Q: The target is a DUF2063 domain-containing protein from Vibrio: RQHVLTHPLQEGSVIHYGKDFHLTVMLFGQVMAQAPYSPEVALFEWNIDLARQARYEHQADTAVQPLTELPHVPESQHSHLVFHLRPGCKCFDAHYAVFDLFAAVRTQQFDQLNINQLQQGVIRIEPNGEAQCFALDDEAYQLLASLEQKQCLSDIPEPLLTHLNHIMTLDLIEGFTLQTA

The starting minibinder is: MSRRLDRRSDRRIRRVIRRVNRYNRLIERLDGRSPEEWAEEYEQGDDEDRELILLQVDFLERRRRRRR

The two are predicted to dock like this:
């Protein structure tokens, strides 16, 4: 029996998407006879699982201040800010359009999919455990990767900093600390 | 030389953080409000508030589409 792409996604449950993504990619690959992107899809799924694990294992760090305290930081200290990504956020740099594939699986719309494209983006695990995946343009991705590495703002190239509001809108930031000189 | 570069970088960082704080206050004020109340805030706001509201509306529209 051909396990066509309609089976796992017809139910439409957000909870089903993680499991059904792997199965749908396997079936899609069988239809295409060869799927050179399959190892990267497996890596992408593994990184989703790592992000879930990180979220589950997260222990609150009392040193990390919530963004509601950011207005109280003196301007003289802004250069020393270090933003911390939420647990369950993970950058991913792909050789295939795995973010577009993830979206296509969720919508069952493959007509516009061009898998042979480089993509960069972020995996964000929601409180309910479901993954949200956002493709990012190069500068937004580089800013997010810099934040993932705990770089303070003075060490981040200024052109990247213009994307900080965009990153904030994705709800990726847990809070901040101040790096001592 | 490093002092002069630090001052220019510091000014730019301060502007970025002021904009982040403005965005966060605006979203906090608008949390849970109706589309009509968002539109009123947009019409009464200055150019910066309008830009930030449009940014948030665009994000919410993209998020809604992806969850479907």
């Amino acid at each position: 029996r051909q396990h066509v792409l309609t089976h796992p996604l017809q139910e439409g449950s957000v909870i089903h998407y993680g499991k059904d993504f792997h199965l749908t990619v396997m079936l899609f690959g069988q239809v295409m006879a060869q799927a050179p992107y399959s190892p990267e899809v497996a890596l992408f799924e593994w990184n989703i699982d790592l992000a879930r694990q990180a979220r589950y294992e997260h222990q609150a760090d009392t040193a990390v201040q919530p963004l509601t305290e950011l207005p109280h930081v003196p301007e003289s200290q802004h250069s020393h800010l270090v933003f911390h990504l939420r647990p369950g956020c993970k950058c991913f740099d792909a050789h295939y359009a795995v973010f577009d594939l993830f979206a296509a699986v969720r919508t069952q719309q493959f007509d516009q999919l061009n898998i042979n494209q480089l993509q960069q983006g972020v995996i964000r695990i929601e409180p309910n455990g479901e993954a949200q995946c956002f493709a990012l343009d190069d500068e937004a991705y580089q800013l997010l990767a810099s934040l993932e590495q705990k770089q303070c703002l003075s060490d981040i190239p200024e052109p990247l900093l213009t994307h900080l509001n965009h990153i904030m809108t994705l709800d990726l930031i847990e809070g901040f600390t101040l790096q001592t000189a | 030389m490093s002092r002069r570069l630090d001052r220019r970088s510091d000014r730019r960082i301060r502007r970025v953080i002021r904009r982040v704080n403005r965005y966060n206050r605006l979203i906090e004020r608008l949390d849970g409000r109706s589309p009509e109340e968002w539109a009123e805030e947009y019409e009464q706001g200055d150019d910066e508030d309008r830009e930030l509201i449009l940014l948030q509306v665009d994000f919410l529209e993209r998020r809604r589409r992806r969850r479907r």

A: All structures and outcomes here come from a prediction model, and real binding may differ.

Q: Is the binder's R68Y variant predicted to bind more poorly than the starting design?

A: No, about equally. Neither side chain holds a contact from this terminal position, so the starting design remains the parent sequence.

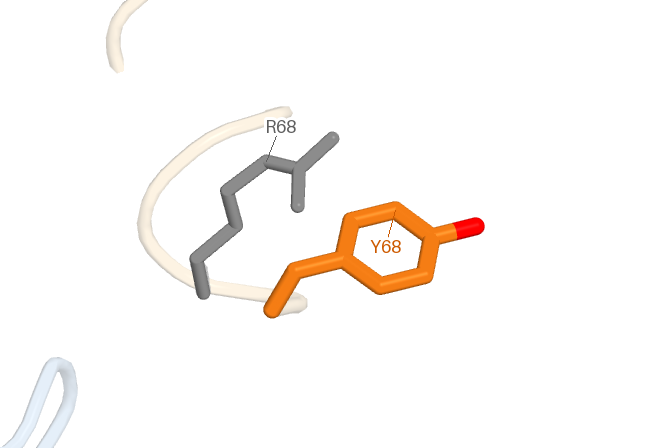
R68Y is shown with the old side chain gray and the new orange; target residues, blue elsewhere, are too distant to draw. The close-ups each come from a single predicted structure, whose polar contacts are dashed; only those that persist from model to model count as bonds in the text.

Q: How would binding shift with N21E and R63Y?

A: It would likely weaken, so both are dropped. In the parent, N21 on helix 1 rests against target L70 and P71, while R63 on helix 3 pairs with target E126. The variant has no reliable placement, but a charge beside nonpolar residues or a lost salt bridge could hurt.

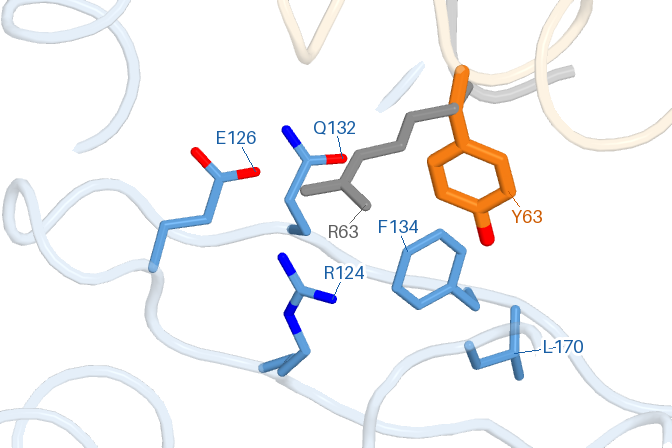
R63Y is overlaid on the parent's pose near target R124, E126 and F134.

Q: Would I13Y with F59P disrupt binding?

A: Yes, in the model, and the pose becomes uncertain. The parent's I13 nestles among target H78, S79, L153 and S154, and F59 lies on target T169 and L170. Tyrosine may crowd the former site, and proline may distort helix 3. Neither is kept.

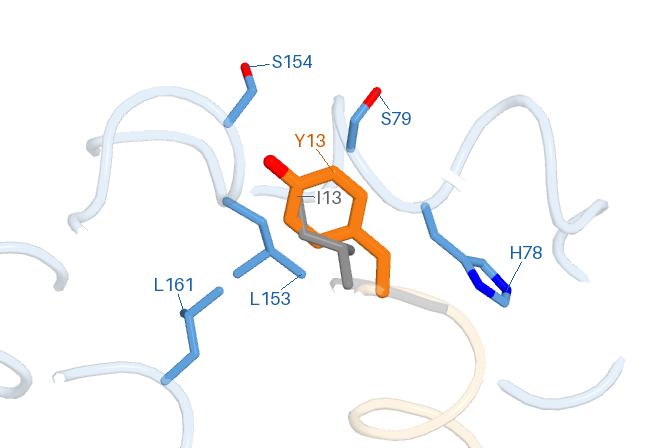
I13Y is shown among target H78, S79, L153, S154 and L161.

Q: Does the variant with I17Q, R19Q and R66K outperform the parent sequence?

A: No, it is predicted to underperform, with no dependable pose. I17 fills a largely hydrophobic pocket of target L70, H78, L81, F83 and L153, which polar glutamine probably suits badly. R19, against target N165, and the peripheral R66 also change, so the cause is uncertain.

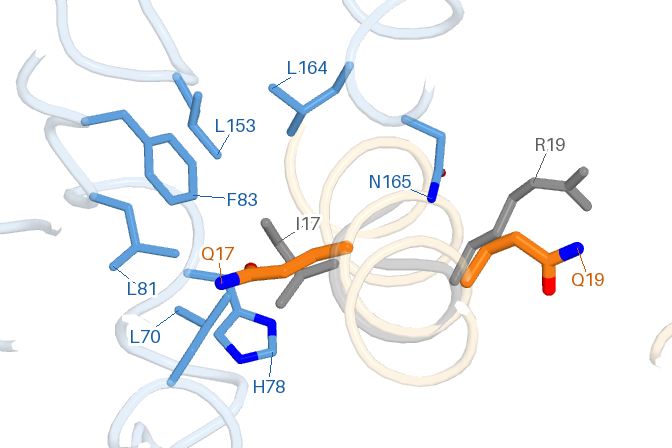
I17Q and R19Q are overlaid on the parent's pose near target L81, F83, L153 and N165.

Q: Is the N21H, F59Y and R67I variant a poorer binder?

A: Yes, it is predicted to be, and it cannot be placed confidently. Histidine may fit target L70 and P71 less well, isoleucine cannot keep R67's salt bridge to target E126, and position 59 gains a hydroxyl. Their effects cannot be separated, and the parent stays.

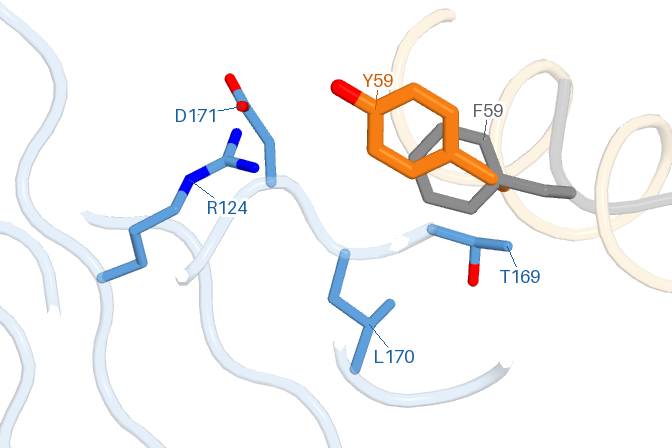
F59Y is shown near target R124, T169, L170 and D171.

Q: How would binding respond to I13L, L52G and R63F?

A: It would likely weaken, again leaving the pose unresolved. Leucine branches differently beside target H78 and L153, and phenylalanine cannot pair with target E126. L52 only grazes target N165, but glycine there may loosen helix 3. All are discarded.

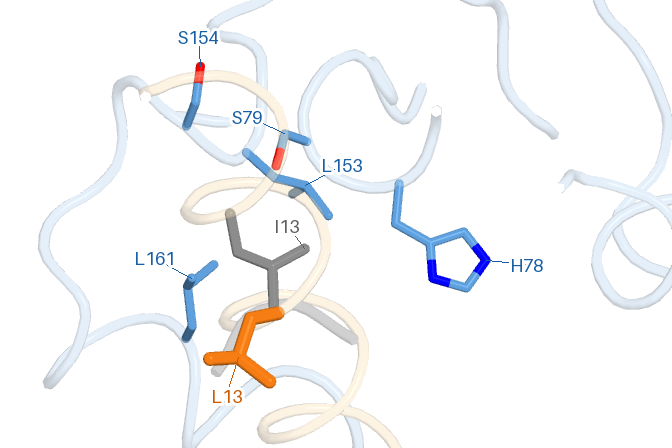
I13L is overlaid on the parent's pose near target H78, S79 and L153.

Q: Would Y23Q with F59Y disrupt binding?

A: No, predicted binding improves greatly, making this the parent sequence. Y23 lay against target M168 and T169, whereas Q23 hydrogen-bonds to the backbone and side chain of target N165, which also gains a bond from binder R19. Y59 contacts target T169 and D171. Satisfying N165's polar groups plausibly helps, though neither change is tested alone.

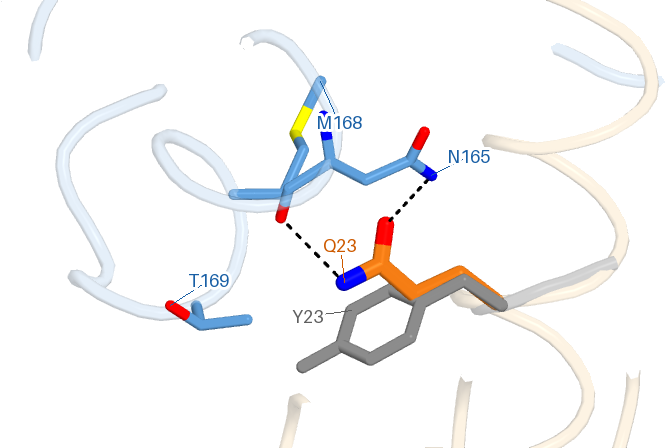
Y23Q is shown beside target N165, M168 and T169.

Q: Does R63T outperform this parent?

A: Yes, it is expected to bind better and is carried forward. R63 no longer had a stable partner, while compact threonine sits against target F134, probably a better match for that ring. Binder Q23 also gains a hydrogen bond to target T169, although R62 loses one to that residue's backbone.

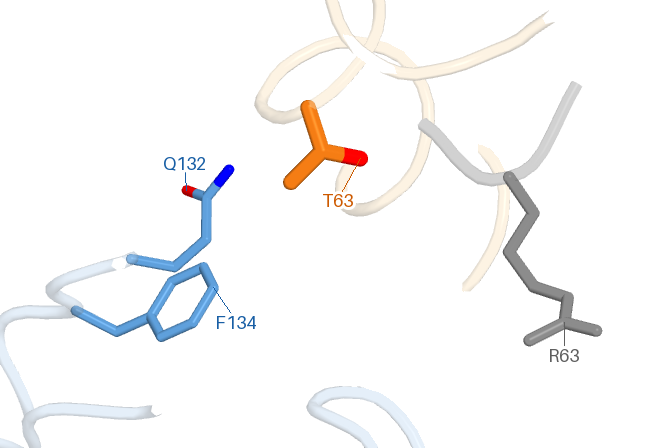
R63T is shown near target Q132 and F134, with the old binder overlaid on the new pose.

Q: Is the variant with Q23L and Q56E a poorer binder?

A: Yes, by prediction, so the parent stands. L23 still touches target N165 and T169 but cannot hydrogen-bond, and binder R19 loses hold of N165 too. Position 56 only brushes T169 either way, so the lost polar network is the likelier cause.

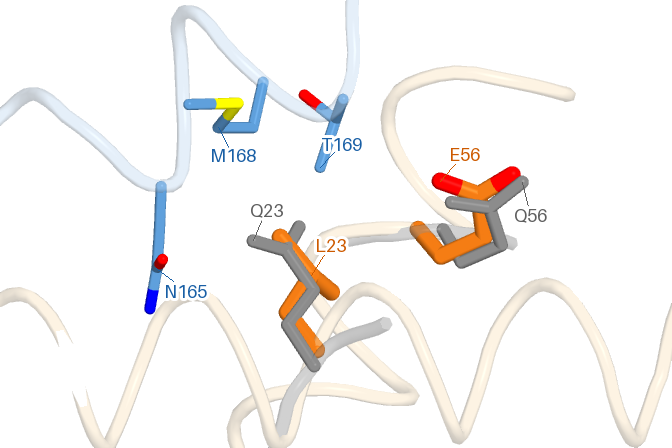
Q23L and Q56E are shown with target N165, M168 and T169.

Q: How would binding shift with D47P and R62Q?

A: It would probably strengthen, and both are kept. R62 had no lasting contact, whereas neutral Q62 joins T63 against target F134. Position 47 in helix 3 makes no steady contact before or after, so any contribution from proline would be indirect.

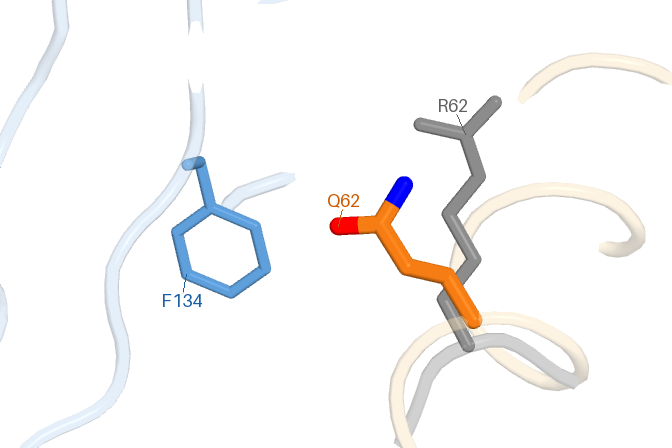
R62Q is shown beside target F134.

Q: Would L55M with Y59F disrupt binding?

A: Yes, modelled binding weakens, and neither is adopted. L55 spans target N165, H166 and T169, but methionine misses T169. F59 keeps the packing on target F134, T169 and L170 but lacks the hydrogen bond Y59 now makes to target R124. Either loss could matter.

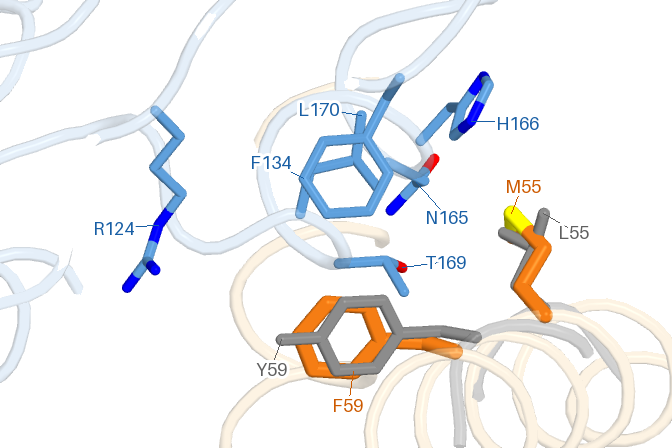
L55M and Y59F are shown with target R124, F134, H166 and T169.

Q: Does the D10R, N24L and E51D variant outperform the parent?

A: Yes, it is predicted to, and it becomes the parent sequence. N24 on helix 1 hardly reached target L67, while L24 makes a hydrophobic contact with it. That may outweigh losing D10's hydrogen bond to target S79, though the changes come together. Position 51 stays out of steady contact.

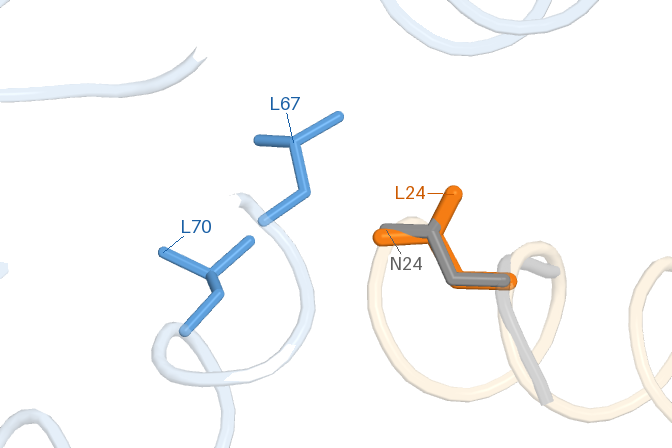
N24L is shown beside target L67 and L70.

Q: Is the R12S and V16S variant a poorer binder?

A: No, it is predicted to be equivalent, and the parent is retained. S12 still touches target E158 without the salt bridge, and S16 only skims target L164, where valine packed. Neither helix 1 interaction appears essential.

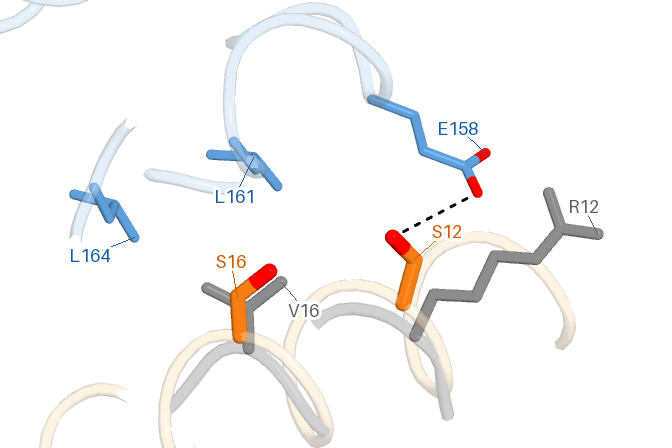
R12S and V16S are shown with target E158, L161 and L164.

Q: How would binding shift with N21M and L55N?

A: It would likely weaken, so neither is kept. M21 preserves the contacts with target L70 and P71. Polar N55, however, lets go of target N165 and H166 and scarcely reaches T169, making it the stronger suspect. Binder R66 also loses a hydrogen bond to the backbone of target C133.

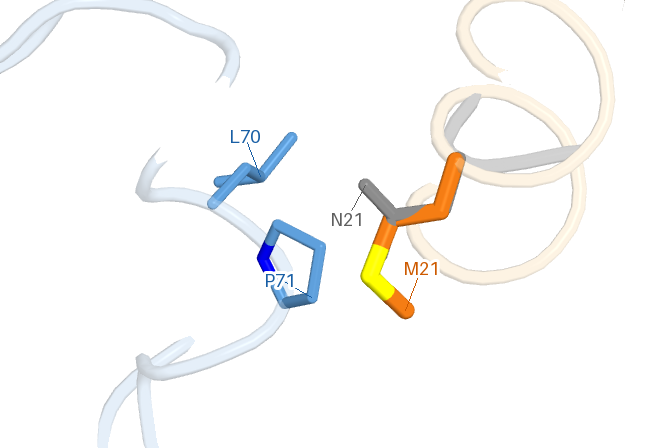
N21M is shown beside target L70 and P71.

Q: Would R12I, V20I and L55I disrupt binding?

A: Yes, the model expects weaker binding, and the parent stays. I12 loses the salt bridge to target E158, a loss tolerated earlier, and I20 still meets target L164 and M168. I55 retains only target T169, suggesting that leucine's shape matters beyond its hydrophobicity.

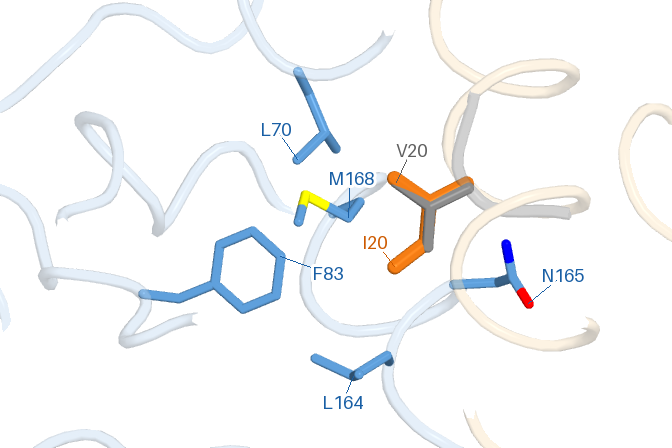
V20I is shown among target L70, F83, L164 and M168.

Q: Does R65A with R66E outperform the parent?

A: No, predicted performance is on par, so neither is adopted. Position 65, late in helix 3, remains marginal near target T107. E66 trades the backbone hydrogen bond to target C133 for contact with target A103 and R106, which may compensate.

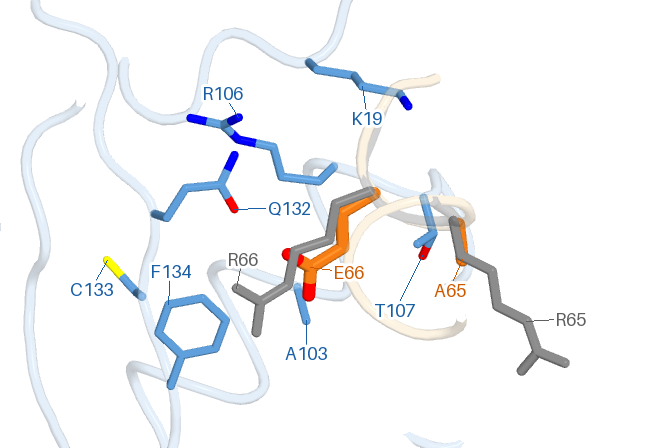
R65A and R66E are shown near target A103, R106, T107 and C133.

Q: Which design is best overall?

A: The one carrying D10R, Y23Q, N24L, D47P, E51D, F59Y, R62Q and R63T. It is predicted to bind far better than the start, with a confidently modelled interface.

Its sequence is: MSRRLDRRSRRRIRRVIRRVNRQLRLIERLDGRSPEEWAEEYEQGDPEDRDLILLQVDYLEQTRRRRR

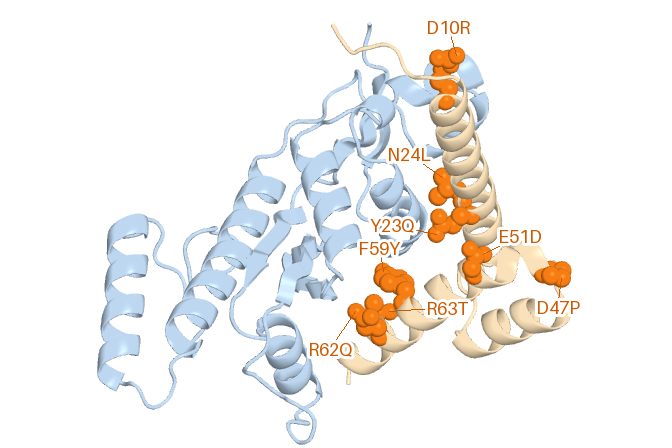
The final complex shows the target in pale blue, the binder in pale orange and changed side chains as orange spheres.

Q: What does this target want from a binder?

A: On helix 1, the predictions favor hydrophobic I13, I17 and V20 along the surface formed by target H78, L81, F83, L153, L164 and M168, with L24 reaching target L67. Position 23 seems to need a hydrogen-bonding side chain such as glutamine for target N165 and T169.

On helix 3, they favor leucine at 55 across target N165, H166 and T169, tyrosine at 59 for packing and a bond to target R124, and neutral Q62 and T63 against target F134. Positions 12, 16, 65, 66 and 68 look more tolerant.

They argue against a polar residue at 17, a nonpolar one at 23, replacing I13, N21 or L55, and putting proline at 59 or glycine at 52. These cautions are tentative, since each comes from variants with several changes.